The target, 8-oxo-dGTP diphosphatase from candidate-phyla bacteria: MGEDSLKVDVVVAVIMNSEGKILLQKRNDPNFPESHGKWEFPGGAVDDGESKEEALQRECREEIDCSVVIERALPKSQKRTWASTAGEQVPVEVYGYECRLAPGSVPKPSNIEVAEIGWFNKEDTQRLDTLPGIVDFLDQIYR

The starting design, a 68-residue minibinder: NELEEFRKLLAKAIEYLKSKGVSSERIARLAAQLLKKVARKGGEGTLEDYRRAVRKFMIRAEARRRPQ

Predicted complex (target, then binder):
């Protein structure tokens, strides 16, 4: 415990169905207009004492009421920096996972942070108002 | 009392996060984790330790709110 680390690891689930469509969720984040109402992958920050895979399952359960089958970790993470509420520059690294829903799952918005969900093919995502990082992970799936 | 100041800091942080639309489930989970850590240390933290811990709690609760 020699260093005070503020780095945040974030995991996102790139969930594909049998038709090759991707599950996205619409952010409900009204105090941040630059991101409110934009489409993103399910996911969130990794808590102390949990693995990235554990965080991914927890976030999917919390946000869309589903468990996932993780097919693979996507090879390229995305690095970000954002300001905390105290104005600190916080390093963030986002890790993507290619997933399928666990059999029999019916995803639905499951907390206040998720306004809606939908299944989209690649062409649909080009017409959506998405967070900018979506493309970086989709390029790792549809190559 | 440093522990009393910790409780005040945490309560304010929770109210702030609720006002920003962070889900109650996420807030409760992260707060419970923080409270367990404080209990394990027997409440031996300094005020600076507690400020840092609440700051980290808020950062983690907010992390989902930033663009991917």
């Amino acid at each position: 415990m020699g260093e005070d680390s503020l780095k945040v690891d974030v995991v996102v689930a790139v969930i594909m169905n049998s038709e090759g469509k991707i599950l996205l969720q619409k952010r409900n984040d009204p105090n941040f207009p630059e991101s409110h109402g934009k489409w993103e992958f399910p996911g969130g920050a990794v808590d102390d004492g949990e693995s990235k895979e554990e965080a991914l399952q927890r976030e999917c359960r919390e946000e869309i009421d589903c468990s996932v089958v993780i097919e693979r970790a996507l090879p390229k993470s995305q690095k970000r920096t954002w300001a905390s509420t105290a104005g600190e520059q916080v390093p963030v690294e986002v890790y993507g996972y290619e997933c399928r829903l666990a059999p029999g799952s019916v995803p639905k918005p499951s907390n206040i942070e998720v306004a809606e969900i939908g299944w989209f093919n690649k062409e649909d995502t080009q017409r959506l108002d998405t967070l900018p990082g979506i493309v970086d992970f989709l390029d790792q799936i549809y190559r | 009392n440093e522990l009393e100041e910790f409780r005040k800091l945490l309560a304010k942080a929770i109210e702030y996060l609720k006002s920003k639309g962070v889900s109650s489930e996420r807030i409760a989970r992260l707060a419970a984790q923080l409270l367990k850590k404080v209990a394990r240390k027997g409440g031996e933290g300094t005020l600076e330790d507690y400020r840092r811990a609440v700051r980290k709690f808020m950062i983690r609760a907010e992390a989902r709110r930033r663009p991917q």

The site combined an acidic surface, including target D47, D48, E59, E63 and E113, with nonpolar side chains such as L6, F32, W82 and V90. The binder's second helix lay against the acidic surface, while its third helix spanned both regions and its tail reached target G133. All structures and changes in binding described here came from computation, not measurement.

The first mutant combined K20E, K37V and E62F. Binder K20 had grazed target N31, K37 had formed a salt bridge with target D48, and E62 had rested on target T85. Predicted binding was essentially unchanged, and the start remained the baseline. E20 made a backbone hydrogen bond to N31, F62 stayed on T85, and V37 lost contact, suggesting that its salt bridge was dispensable.

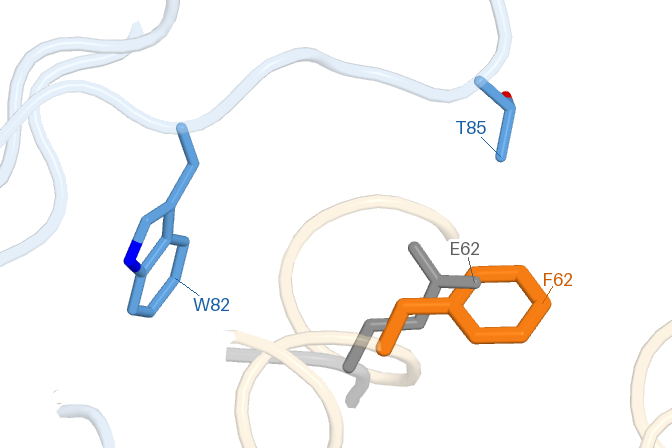
E62F is shown with the old side chain in gray, the new in orange, and target W82 and T85 in blue. In every panel, a dashed line is a polar contact in that particular model; a bond that most other predictions lack is treated as absent in the text.

E62Q, A63V and R66Y changed the third helix, where E62 had touched target T85 and the other two target W82. The calculation favored this mutant, and it became the baseline. All three new residues met W82, with V63 also reaching target V8 and Y66 target F32. Better nonpolar packing may have helped, though no single mutation could be credited.

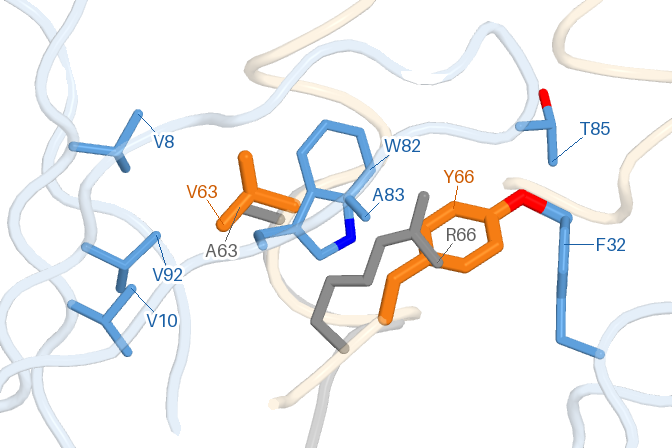
R66Y and A63V are shown with target V8, F32 and W82.

Next came S23I, Q62I and R65W. S23 had made a backbone hydrogen bond to target E113, Q62 had lain against target W82, and R65 had formed salt bridges with target D29 and E113. Predicted binding was far weaker. The model could not place the binder reliably, so the loss of R65's charge was only a plausible cause.

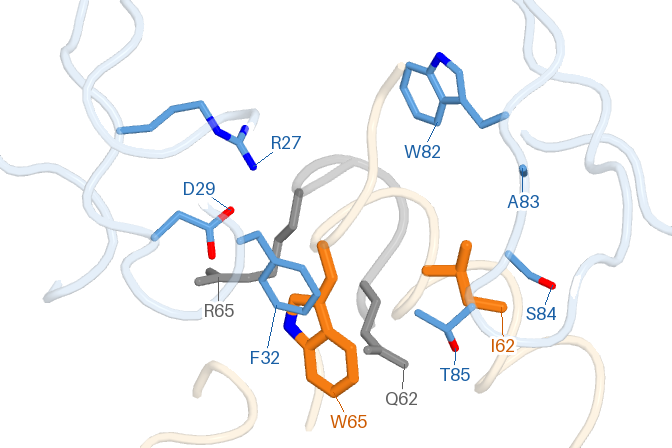
R65W and Q62I appear near target R27, D29, F32 and W82.

R29L, R60W and Y66F replaced an arginine paired with target D47 and E62, another paired with target D48, and the tyrosine against target F32 and W82. By the model, this mutant was much less likely to bind. No dependable complex emerged, but removing positive charges beside an acidic surface may have been costly.

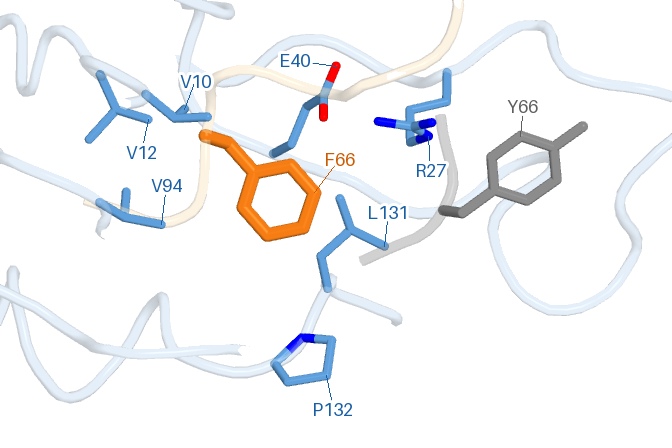
Y66F is overlaid on the earlier design's pose, near target V10, V94 and L131.

In R52Y, Q62N and R65M, the outgoing residues had respectively brushed target D4, touched target W82, and paired with target D29 and E113. The combination was predicted to weaken binding. Its placement was uncertain, although the repeated loss of R65 made that residue a suspect.

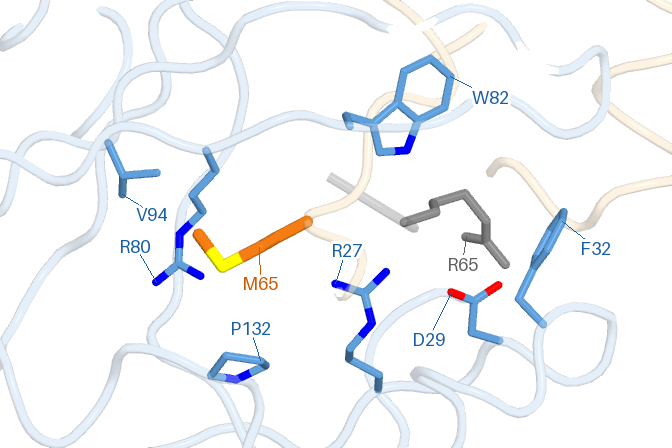
R65M is overlaid on the earlier design's pose, with target R27, D29 and F32.

R26K, R60E and Y66R followed. R26 had formed salt bridges with target E59, E63 and E113, R60 had engaged target V46 and D48, and Y66 had met target F32 and W82. The calculation strongly disfavored the mutant and gave no trustworthy arrangement. A glutamate at binder position 60 might have been repelled by the nearby target acids.

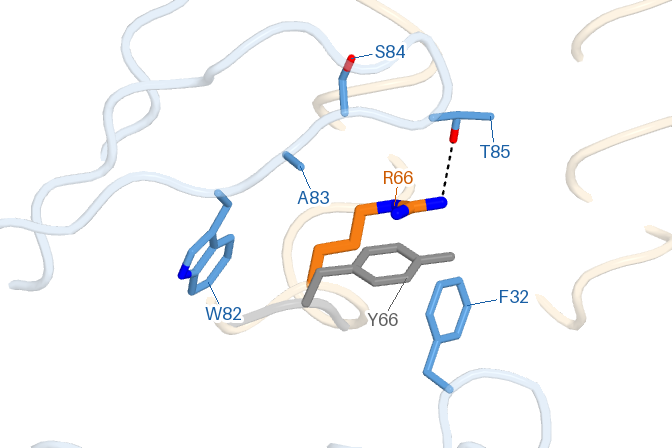
Y66R is shown beside target F32, W82 and T85.

K20P, I59F and R64Q altered a marginal contact with target N31, packing against target L6, W82, E88 and V90, and salt bridges to target E63 and E113. These mutations were predicted to weaken binding greatly. Without a reliable structure, a helix disrupted by proline, an oversized phenylalanine and a lost charge all remained possible explanations.

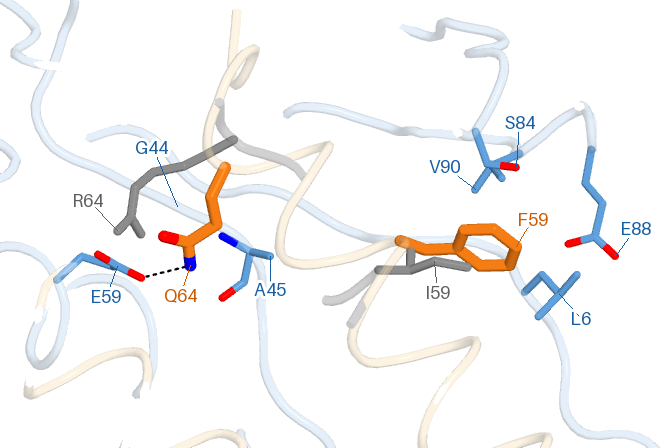
R64Q and I59F appear with target L6, G44, E88 and V90.

S23A and Q62E changed the loop serine beside target E113 and the glutamine on target W82. Predicted binding was stronger, and both were carried forward. A23 kept the backbone hydrogen bond and also touched target N111, while E62 stayed on W82 and hydrogen-bonded to target T85. Either addition could have contributed.

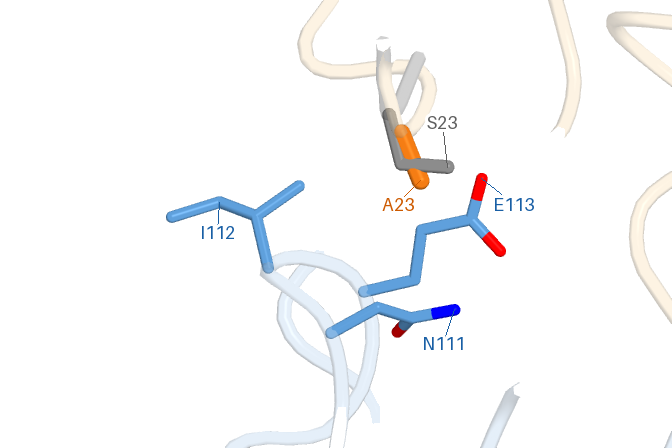
S23A is shown against target N111, I112 and E113.

The next mutant carried R26Y, K56S and Y66I. R26 had paired with target E59, E63 and E113, K56 had skimmed target D4, and Y66 in this baseline lay on target V94 and L131. The model rated it less likely to bind. The binder shifted, with I66 on target W82 and V92, S56 out of contact and Y26 scarcely reaching E113. Losing R26's salt bridges probably contributed.

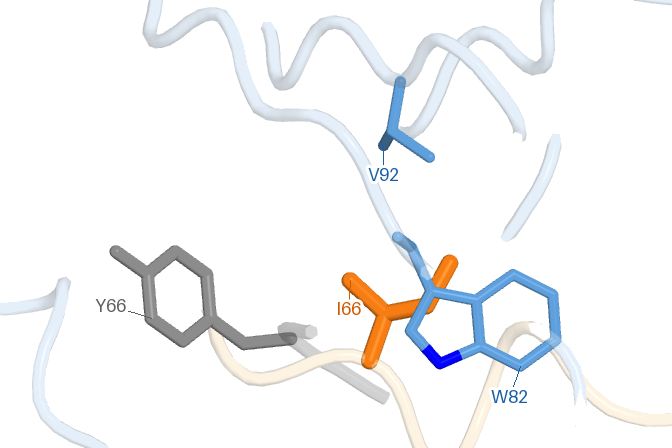
Y66I is shown with target W82 and V92, the old binder overlaid on the new pose.

V63A and P67K replaced the valine against target V8 and W82 and the proline against target V92. The calculation was indifferent, so neither was kept. A63 touched target A45, and K67 formed salt bridges with target E40 and E63. The cost of stripping water from those charges, or contacts lost elsewhere, may have offset the gains.

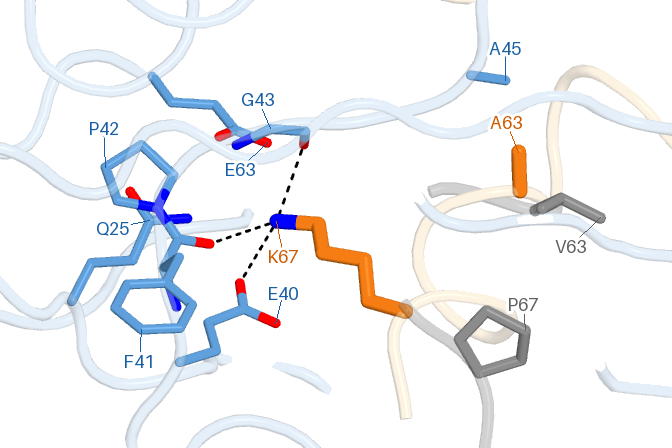
P67K and V63A appear with target E40, G43, A45 and E63.

E25H, R64K and P67I came together. E25 had lightly touched target N111, R64 had paired with target D29 and E113, and P67 had rested on target V92. The set was predicted to strengthen binding and became the baseline. H25 hydrogen-bonded to N111 and E113, K64 engaged target E63 and the G43 backbone, and I67 met target V10 and G44. Removing a negative charge near E113 and adding nonpolar bulk to the tail were both plausible benefits.

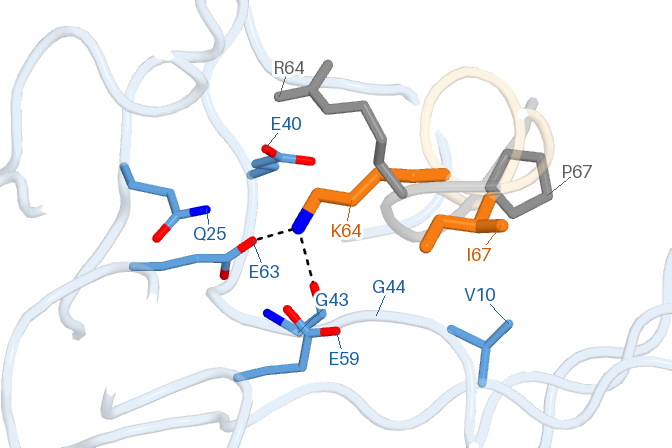
R64K and P67I are shown with target V10, G43, G44 and E63.

A23L, R65Y and Y66I changed the alanine on target E113, the arginine paired with target D29, and the tyrosine on target F32 and W82. Predicted binding was weaker. L23 spread over target N111 to E113 and Y65 hydrogen-bonded to E113, but the D29 salt bridge and binder H25's hydrogen bonds disappeared, and I66 retained only W82. The new contacts apparently did not repay those losses.

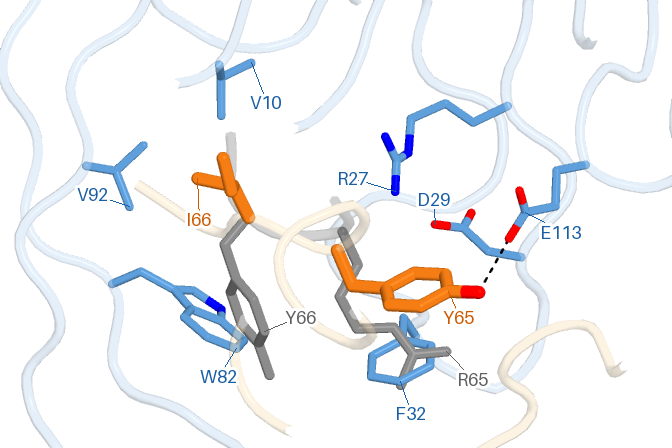
R65Y and Y66I appear with target D29, F32, W82 and E113.

Before A23Y, R26F and R65L, binder A23 and R26 had both contacted target E113, and R65 had engaged target R27, D29 and F32. This mutant was far less likely to bind, by the model. Y23 reached target N28, I112 and E113, but F26 hardly met E113 and L65 kept only F32. Giving up both arginines' salt bridges was a likely cause.

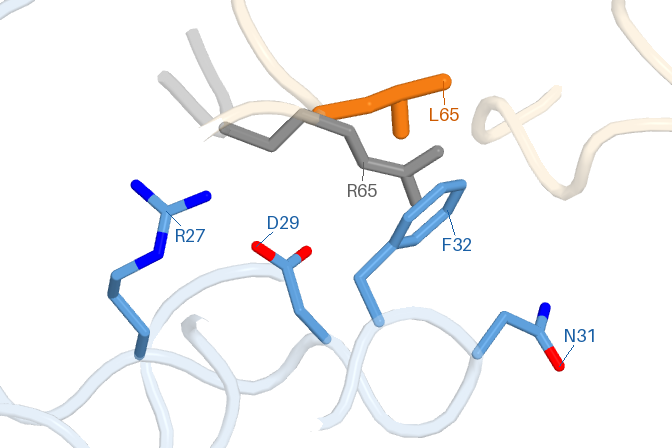
R65L is shown near target R27, D29, N31 and F32.

L30E, R60N and E62Q replaced a leucine at the edge of target D47, an arginine paired with target D48, and a glutamate hydrogen-bonded to target T85. The calculation disfavored them. E30 put a negative charge beside D47, N60 made only glancing contacts, and Q62 kept target W82 without the T85 bond. Repulsion and lost polar contacts could both have mattered.

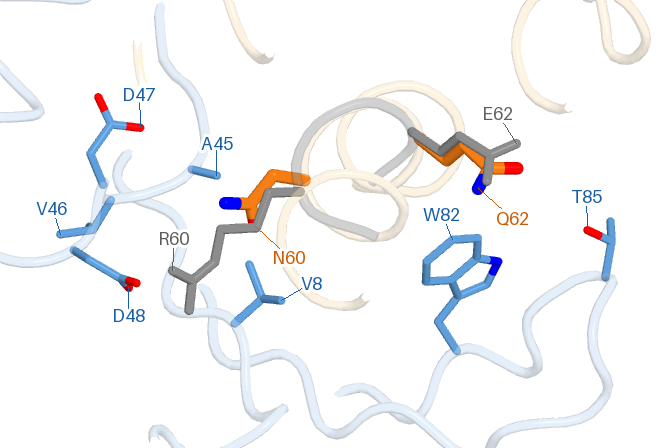
R60N and E62Q appear with target D47, D48, W82 and T85.

L30Q, Q33L and R55K were tried next. L30 had grazed target D47, Q33 had hydrogen-bonded to it, and R55 had paired with target E88. The model found this mutant more likely to bind, and it became the baseline. Q30 took over the hydrogen bond while L33 packed against D47, and K55 kept the salt bridge while adding target L6. A neutral donor at position 30 seemed to suit the neighboring acid.

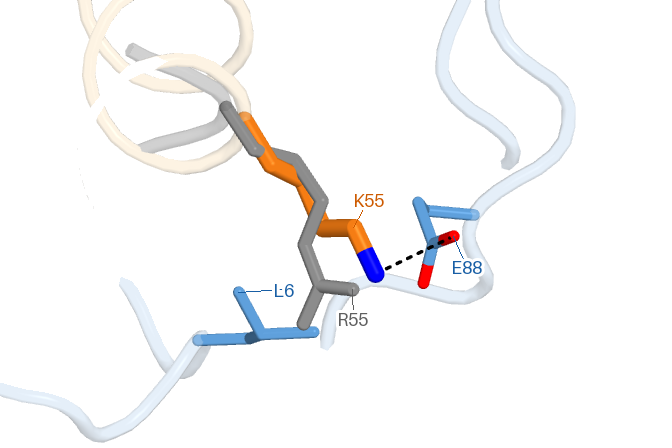
R55K is shown with target L6 and E88.

Y16W, H25Y and I67W enlarged the residues touching target T85, target N111 and E113, and target V10, respectively. They were predicted to weaken binding. Each kept its partners and gained a neighbor, with W16 reaching target A86, Y25 target I112 and W67 target G44, so the contacts did not explain the result.

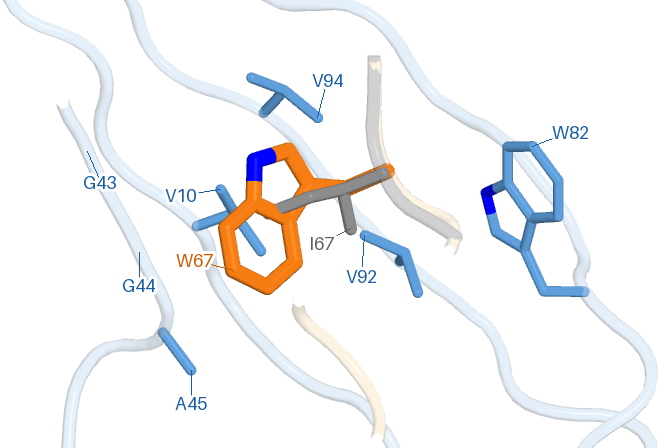
I67W appears among target V10, G44, W82 and V92.

V63A was then made alone, shortening the side chain against target V8 and W82. Predicted binding was stronger, and the mutation was kept. A63 only brushed target V8 and A45, but binder Y66 gained packing against target V90 and V92, and K64 against target R27. Alanine may have let its neighbors settle in this background. Its benefit also showed why valine's presence in an earlier favored mutant had been no proof of its value.

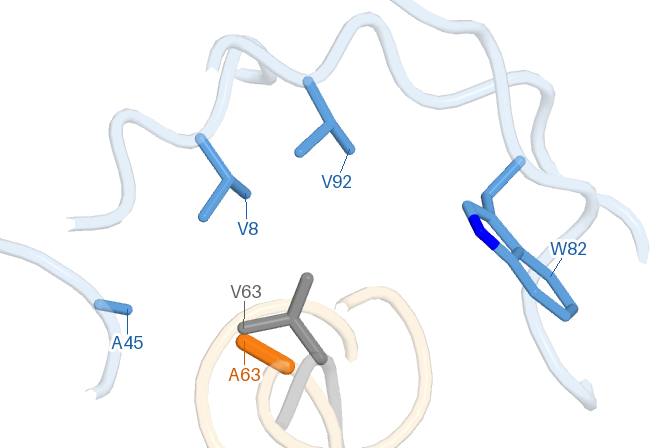
V63A is shown with target V8, A45, W82 and V92.

R40A and R60M removed an arginine with no lasting target contact and another bonded to target D47 and the V46 backbone. Predicted binding stayed about level, and the baseline was retained. A40 remained out of contact, while M60 lay against target V8. That packing may have compensated for the polar bonds, so charge loss at position 60 could not alone be blamed for earlier outcomes.

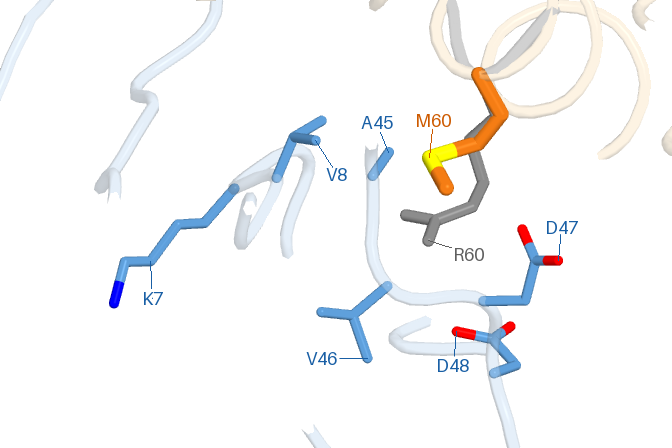
R60M appears with target V8, V46, D47 and D48.

The best design was the one produced by the lone V63A mutation: NELEEFRKLLAKAIEYLKSKGVASHRIARQAALLLKKVARKGGEGTLEDYRRAVKKFMIRAEAKRYIQ

It differed from the start by S23A, E25H, L30Q, Q33L, R55K, R64K, R66Y and P67I, with positions 62 and 63 back at their original residues. Its predicted binding was far stronger, and its interface was modelled with confidence.

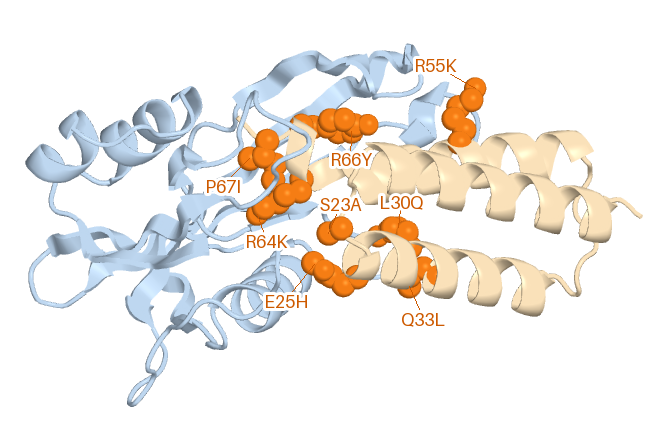
The final complex is shown with the target in pale blue, the binder in pale orange, and side chains that differ from the start as orange spheres.

The predictions favored positive side chains facing the target's acids: binder R26 at target E59, E63 and E113, R29 at target D47 and E50, K55 at target E88, K64 at target E40 and E63, and R65 at target D29. Beside these, they favored the hydrogen-bonding H25 at target E113 and Q30 at target D47, with binder E62 bonded to target T85. Nonpolar packing came from I59 on target L6 and V90, Y66 on target W82, V90 and V92, and I67 on target V10. Alanine suited binder positions 23 and 63, though only the latter was tested alone.

The predictions argued against replacing binder R26, R65 or Y66, since every mutant that did so was disfavored, always alongside other mutations. With the same caveat, they discouraged acids at binder positions 30 and 60, bulky residues at 23, and enlarging 16, 25 and 67 together. The preferred binder matched the target's charges and covered its nonpolar patch, and extra bulk or extra contacts did not reliably strengthen predicted binding.